The surface we are covering is a stretch of beta strand and the helix beside it, where nonpolar side chains lie among charged and polar ones. It belongs to an Arm DNA-binding domain-containing protein from Bacteroidota, and our binder is a nanobody.

Here is the target: MKTKTSLLFYLKKPKNYQKGPVPIYLRITVESKRAEFITGRECEPGRWNAVAGRVTGAKEAVKSVNVYLGNLEQQLLDNGRDNQKQVSERRS

And here is the starting nanobody: QVQLQESGGGLVQAGGSLRLSCAASGNIDEDTEFGWYRQAPGKEREFVAAILLETITLYADSVKGRFTISRDNAKNTVYLQMNSLKPEDTAVYYCASDAAKYWGQGTQVTVSS

Predicted starting complex, target first:
């Protein structure tokens, strides 16, 4: 079975946002179904690289957040890879 | 509206196991996202595990391999099986849904050394 999965990390500003860090969400889309997950981490909008889906900067706190986001991403990619491995092994 | 009620917490020795339950009611279906979070005294609430789109599971690094999230759609109940518990796992555990829009009251887990 082939599974199409896409991931998007994004900031979700609360209603009436004025300033300060904003929660980071993860959207996962599998085929036509979509789910959101709140990562429990936050980022100032000015420090967010929306193309990379990561926080900008070199401080340890930034590296810690980005490692955490990468671990979540890797888990989802491993789930898709495991499905493809399972199908391939059946063919051989 | 979604209502969540946790149960199954308690006191356990290090190395032991507990299974938490989260009974869910209201506007939920098989695609409703659920998660477990925890908060130790003096610490920020942190992510533990989530189940998305029925079958996709995510775990914090600190619990991966020891904790398993699952759900029973017939009972509208989400579980967190916690094995090889450590004193560091001591916290109030919360069930949440819809990207943490709805929260339960929490259940205390205490792991003694």

Every complex we discuss is a computed model, and every outcome is a prediction drawn from such models, not a measurement. Numbering runs sequentially along each chain, with no antibody scheme, and residues are the binder's unless I assign them to the target. Each design is made from, and compared with, the best so far, which I call the incumbent.

We begin in CDR2 with L52E, replacing a leucine that rests against target A35. This design underperforms badly in silico. It has no reliable bound pose, so we can only infer that a carboxylate is costly to bury on this nonpolar spot.

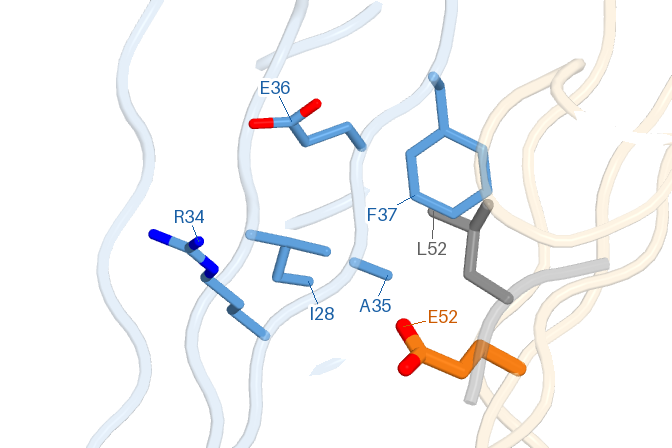
L52E beside target I28 and R34 through F37, with the old side chain gray, the new one orange and target residues blue. Each close-up shows one of several predicted models, with close polar atoms joined by dashes; only those that persist from model to model count as bonds in the text.

Next, E54R reverses the charge of a CDR2 residue that has no steady contact with the target. The predicted effect is neutral, and the incumbent stays. The arginine lies near the like-charged target K33, but is presumably exposed enough for this to matter little.

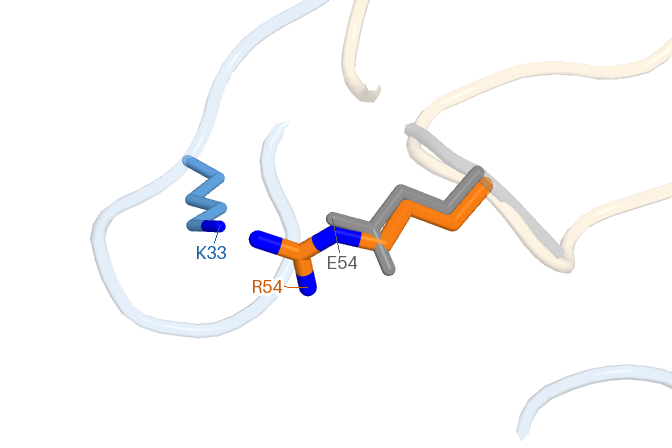
E54R shown with target K33.

L52R puts a positive charge in place of the leucine against target A35. By the score, the design is far inferior, and it cannot be placed with confidence. Both charges have now failed here, which suggests that the position needs nonpolar character.

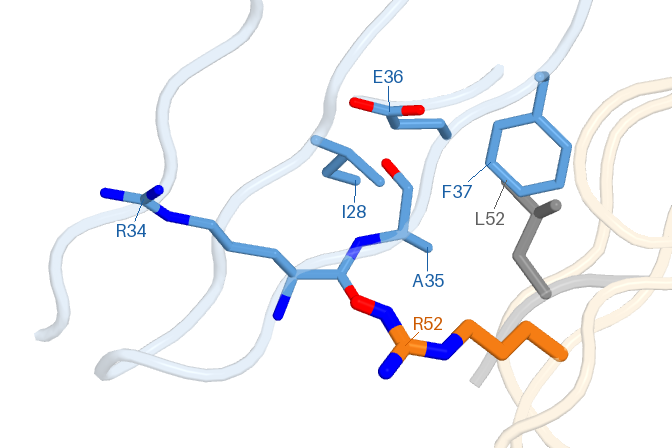
L52R with target I28 and R34 through F37.

Now take L52P, L58I and A99P together. L52 touches target A35; L58, also in CDR2, meets target F37, Q75 and L76; and A99, in CDR3, lies on target Y25 and E36. The design ties the incumbent in silico and is set aside. P52 contacts target I28, I58 keeps target F37 and L76, and P99 meets target E36 and I38. These compact nonpolar residues seem to trade one contact for another.

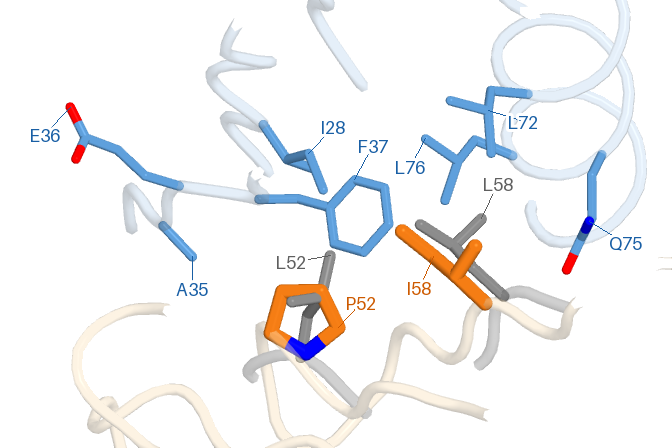
L58I and L52P with target I28, A35, F37, L72, Q75 and L76.

L53M and A99Y change the CDR2 leucine nestled among target V30, K33 and A35, and the alanine on target Y25 and E36. We expect a much weaker binder. No dependable pose emerges; tyrosine may be too large at 99, but we cannot separate its effect from the methionine's.

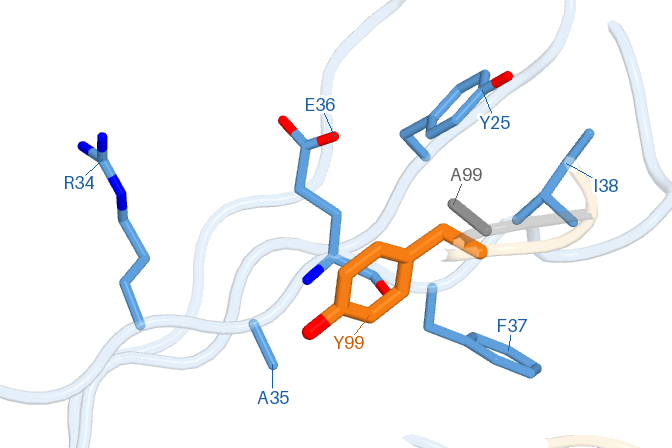
A99Y laid onto the earlier design's pose, with target Y25 and R34 through I38.

L53E alters that same leucine, while Y59L replaces a CDR2 tyrosine whose backbone hydrogen-bonds to target Q75. The predicted effect is negative. The placement is uncertain, though a charge beside target V30 and A35 is a plausible culprit.

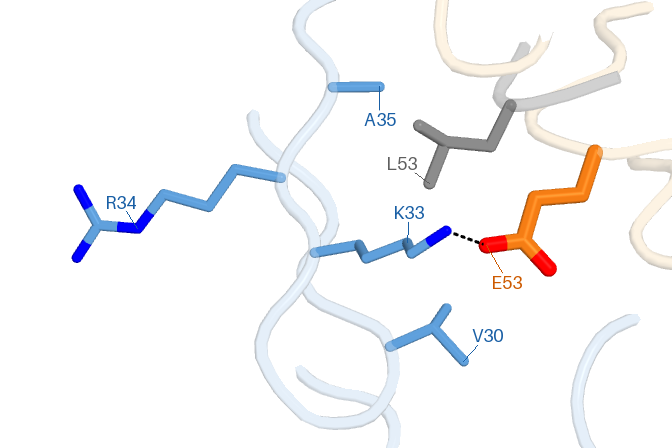
L53E with target V30, K33, R34 and A35.

What about L58I alone, at the leucine touching target F37, Q75 and L76? It comes out level by the score and is not kept. Isoleucine holds those contacts and adds target L72, which framework F47 also reaches. Apparently either isomer suits this hydrophobic patch.

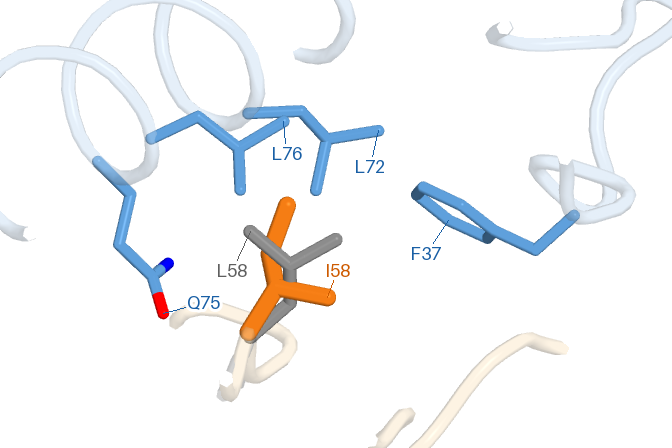
L58I with target F37, L72, Q75 and L76.

L53F, Y59R and A99I revisit the leucine by target V30, K33 and A35, the tyrosine bonded to target Q75, and the alanine on target Y25 and E36. The combination underperforms in silico. All three positions keep their partners and F53 adds target R34, but A50 loses target F37. The added bulk may shift how the binder sits.

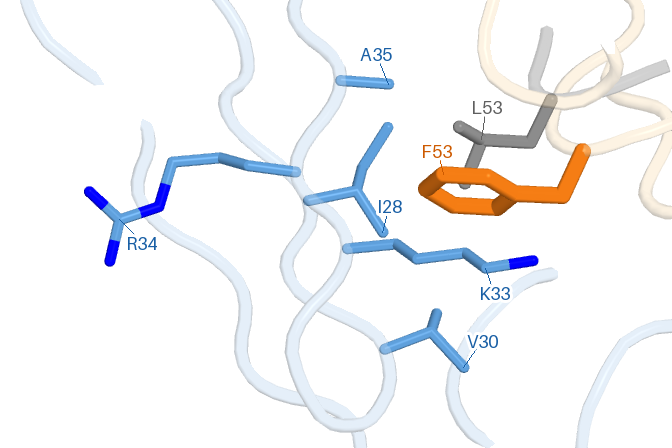
L53F with target I28, V30, K33, R34 and A35.

In CDR1, D31G removes an aspartate that forms a salt bridge with target K33. Predicted binding is about unchanged, so the incumbent stands. Glycine only grazes target A35, while L53 picks up target R34. The bridge is probably worth little, as is common when water competes for the charges.

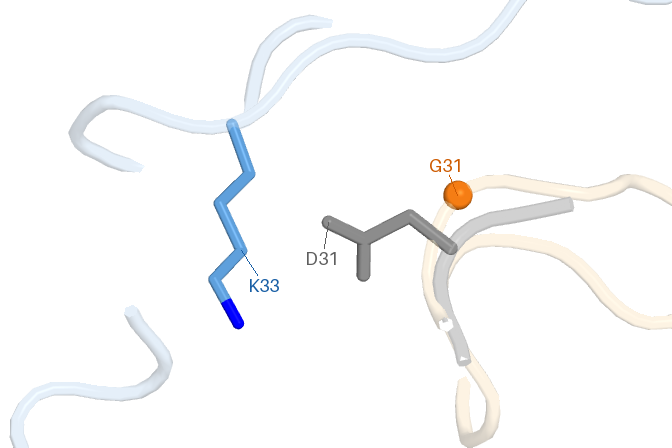
D31G shown with target K33.

E54R, L58I and A99G change the glutamate without a steady partner, the leucine on target F37, Q75 and L76, and the alanine on target Y25 and E36. This design outperforms the incumbent in silico, and all three mutations carry forward. R54 has no steady partner either, I58 adds target L72, and the G99 backbone hydrogen-bonds to target Y25. Since the first two were neutral alone, glycine is the likely contributor, perhaps by letting the backbone approach, though it may need the others.

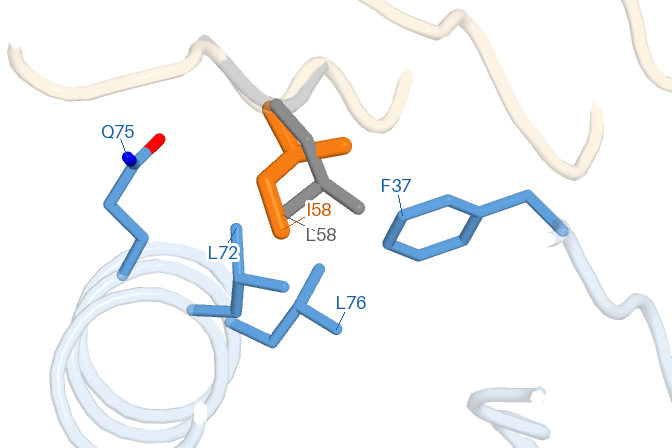
L58I amid target F37, L72, Q75 and L76.

From there we try L52Y, I58E and Y59N. L52 now touches target A35 and F37, I58 covers target F37, L72, Q75 and L76, and Y59 bonds to target Q75. The predicted effect is strongly negative, with no trustworthy pose. Burying glutamate at 58 and crowding 52 are both reasonable explanations.

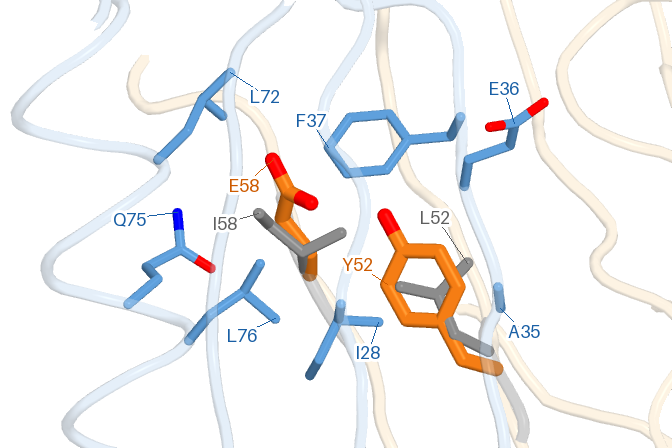
L52Y and I58E laid onto the earlier design's pose, with target I28, A35, F37, L72 and L76.

E33Y replaces a CDR1 glutamate lying against target E36 and F37. The result is inferior by the score. Tyrosine keeps only target F37, so the ring may fit less well than a flexible chain, though the contacts offer little explanation.

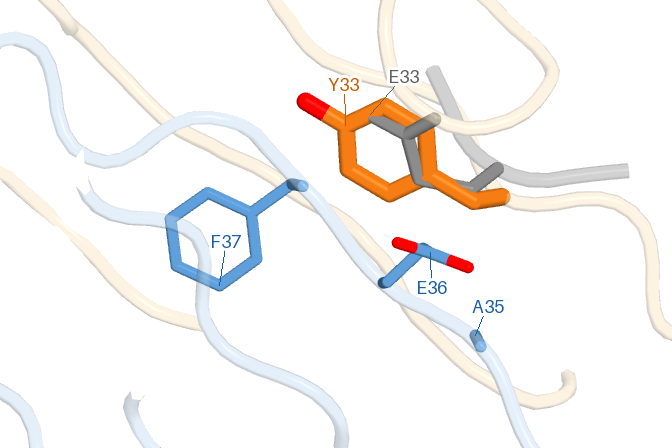
E33Y with target A35, E36 and F37.

I56S and A100Y change a CDR2 isoleucine on target I28 and a CDR3 alanine on target I38. This is expected to be a far weaker binder. Serine merely brushes target N79, and although Y100 reaches target F37 and I38, G99 loses its bond to target Y25. Lost hydrophobic packing, a displaced CDR3, or both could be responsible.

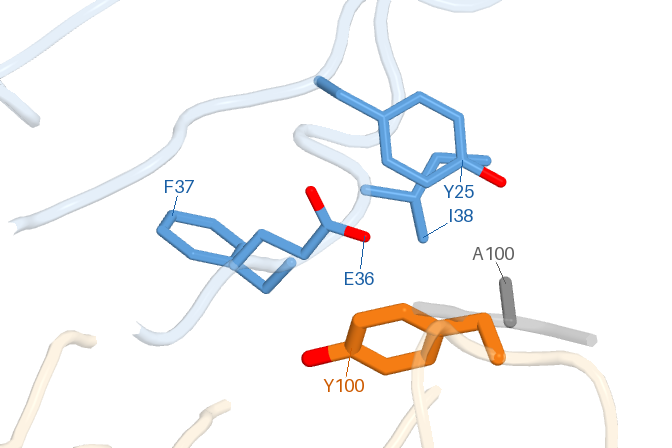
A100Y with target Y25, E36, F37 and I38.

T55V swaps a hydroxyl for a methyl on a CDR2 threonine with no steady target contact. The predicted effect is positive, and this becomes the incumbent. Valine settles against target Q86 and V87, L53 also reaches target V87, and I56 gains target N83 and V87. A few contacts elsewhere go, but the more nonpolar loop appears to recruit the helix near the target's C-terminus.

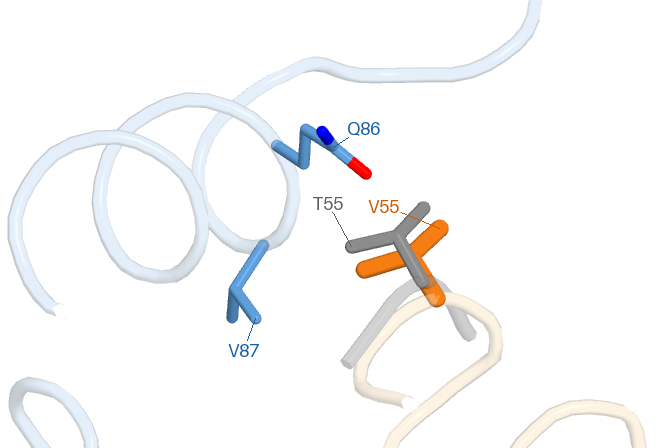
T55V with target Q86 and V87.

Now consider Y59R alone, at the tyrosine whose backbone bonds to target Q75. The score barely moves, and we keep tyrosine. The bond survives, as a main-chain interaction readily can. Target R90 engages D31 and the L53 backbone but also nears the positive R54, and these effects may offset one another.

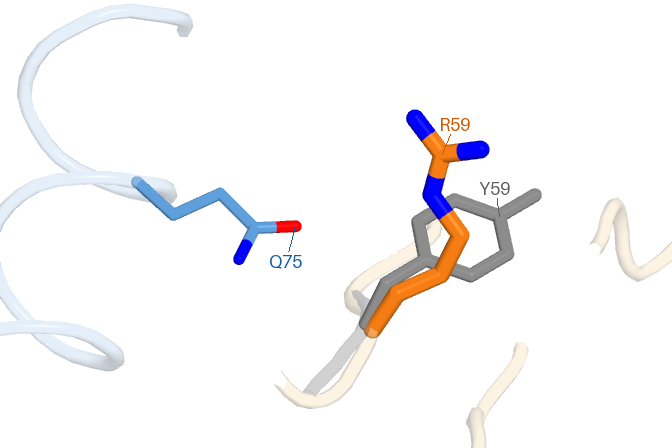
Y59R shown with target Q75.

T57W enlarges a CDR2 threonine that only skims target Q75 and L76. In silico, it underperforms by a wide margin. Tryptophan hardly reaches target Q75, while L53, V55 and I56 lose target V87, Q86 and N83, respectively. The large ring probably disrupts packing against that C-terminal helix.

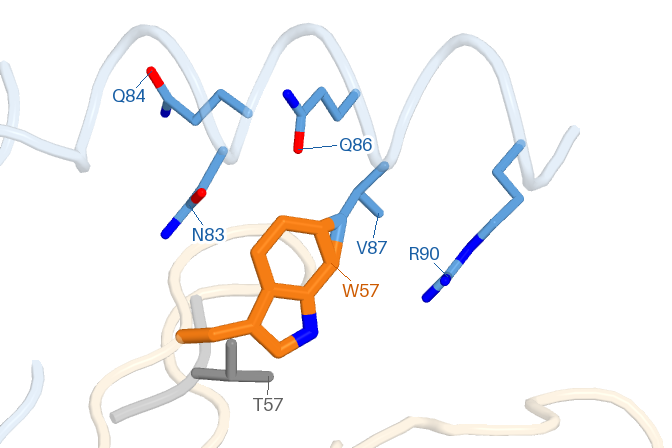
T57W with target N83, Q84, Q86, V87 and R90.

E33D, T57P and I58L alter the glutamate on target F37, the threonine skimming target Q75 and L76, and the isoleucine on target F37, L72 and L76. A weaker binder is expected. D33 moves to target A35, P57 stays peripheral, L58 adds target Q75, and A50 loses target F37. Thinner coverage of that phenylalanine may be the cost, but no mutation is isolated.

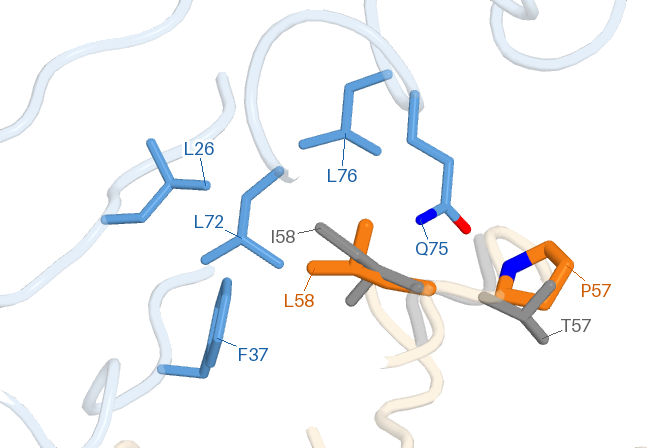
I58L and T57P with target L26, F37, L72, Q75 and L76.

T57P and A100G change the same lightly engaged threonine and the alanine on target I38. The pair is superior by the score, and both enter the incumbent. Neither new residue makes much contact, yet L52 gains target I28, E33 gains target E36, and D31 forms a salt bridge with target R90. The benefit may come from backbone shape, with proline stiffening CDR2 or glycine relaxing CDR3.

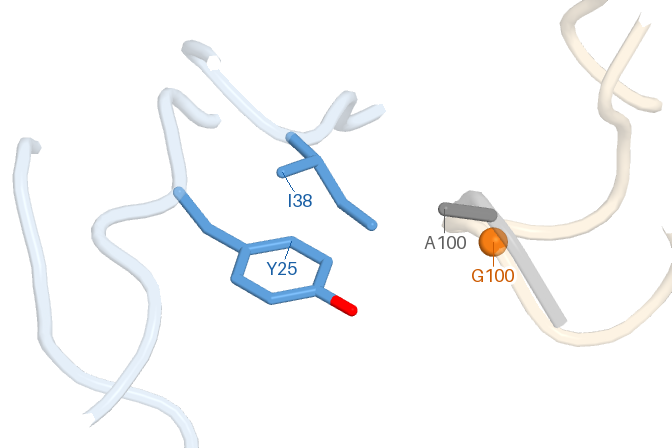
A100G with target Y25 and I38.

L52F, I58V and Y59L replace the leucine on target I28, A35 and F37, the isoleucine on target F37, L72 and L76, and the tyrosine bonded to target Q75. The predicted effect is large and negative. L59 keeps the bond and F52 adds target E36 and L76, but V58 loses target L72, and L53 loses target A35 and R90. Possibly the ring overfills one site while valine underfills the other.

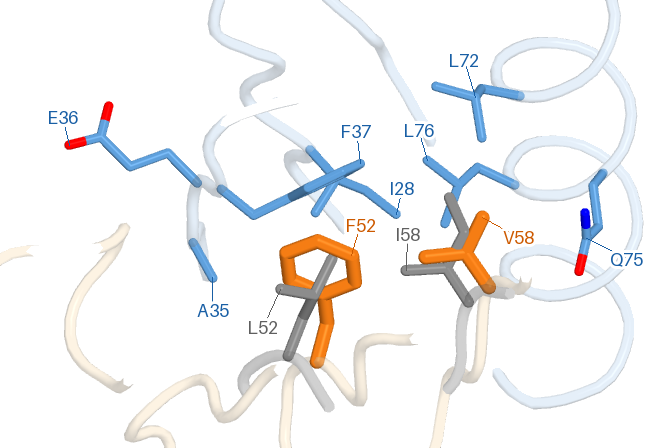
L52F and I58V with target I28, A35, F37, L72, Q75 and L76.

The best design overall therefore carries E54R, T55V, T57P, L58I, A99G and A100G, and is expected to be a far stronger binder than the start, with a confidently modelled interface.

Its sequence is: QVQLQESGGGLVQAGGSLRLSCAASGNIDEDTEFGWYRQAPGKEREFVAAILLRVIPIYADSVKGRFTISRDNAKNTVYLQMNSLKPEDTAVYYCASDGGKYWGQGTQVTVSS

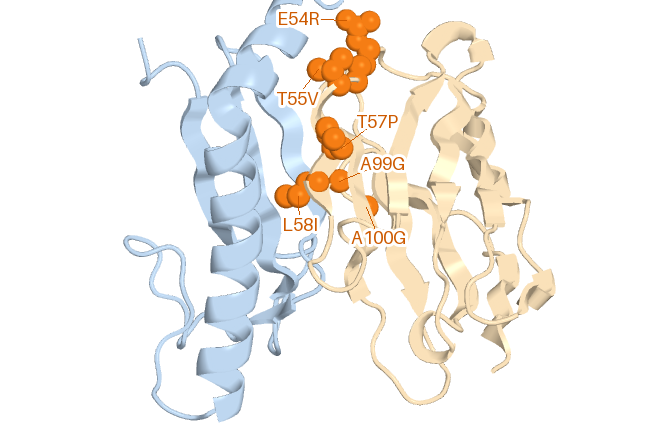
The whole final complex, with the target pale blue, the binder pale orange and side chains that differ from the start as orange spheres.

So what does this target want? The predictions favor a nonpolar CDR2 of moderate bulk: leucine at 52 on target I28, A35 and F37; isoleucine or perhaps leucine at 58 on target F37, L72 and L76; and L53, V55 and I56 gathered around target V87. F47 and A50 help cover target F37, and glutamate is preferred at 33. Hydrogen bonds frame this core, from Y37 to the backbone of target I38, from D61 to target N71, and from the backbones of 59 and 99 to target Q75 and Y25.

They also favor compact residues at 57, 99 and 100, although proline and the glycines arrived only in combinations, and they tolerate the single changes tried at 31, 54 and 59. What they advise against is charge at 52 and tryptophan at 57 and, less certainly, charge at 53 or 58, serine at 56, and aromatic rings at 52, 53, 99 or 100, even when a ring touches more of the target.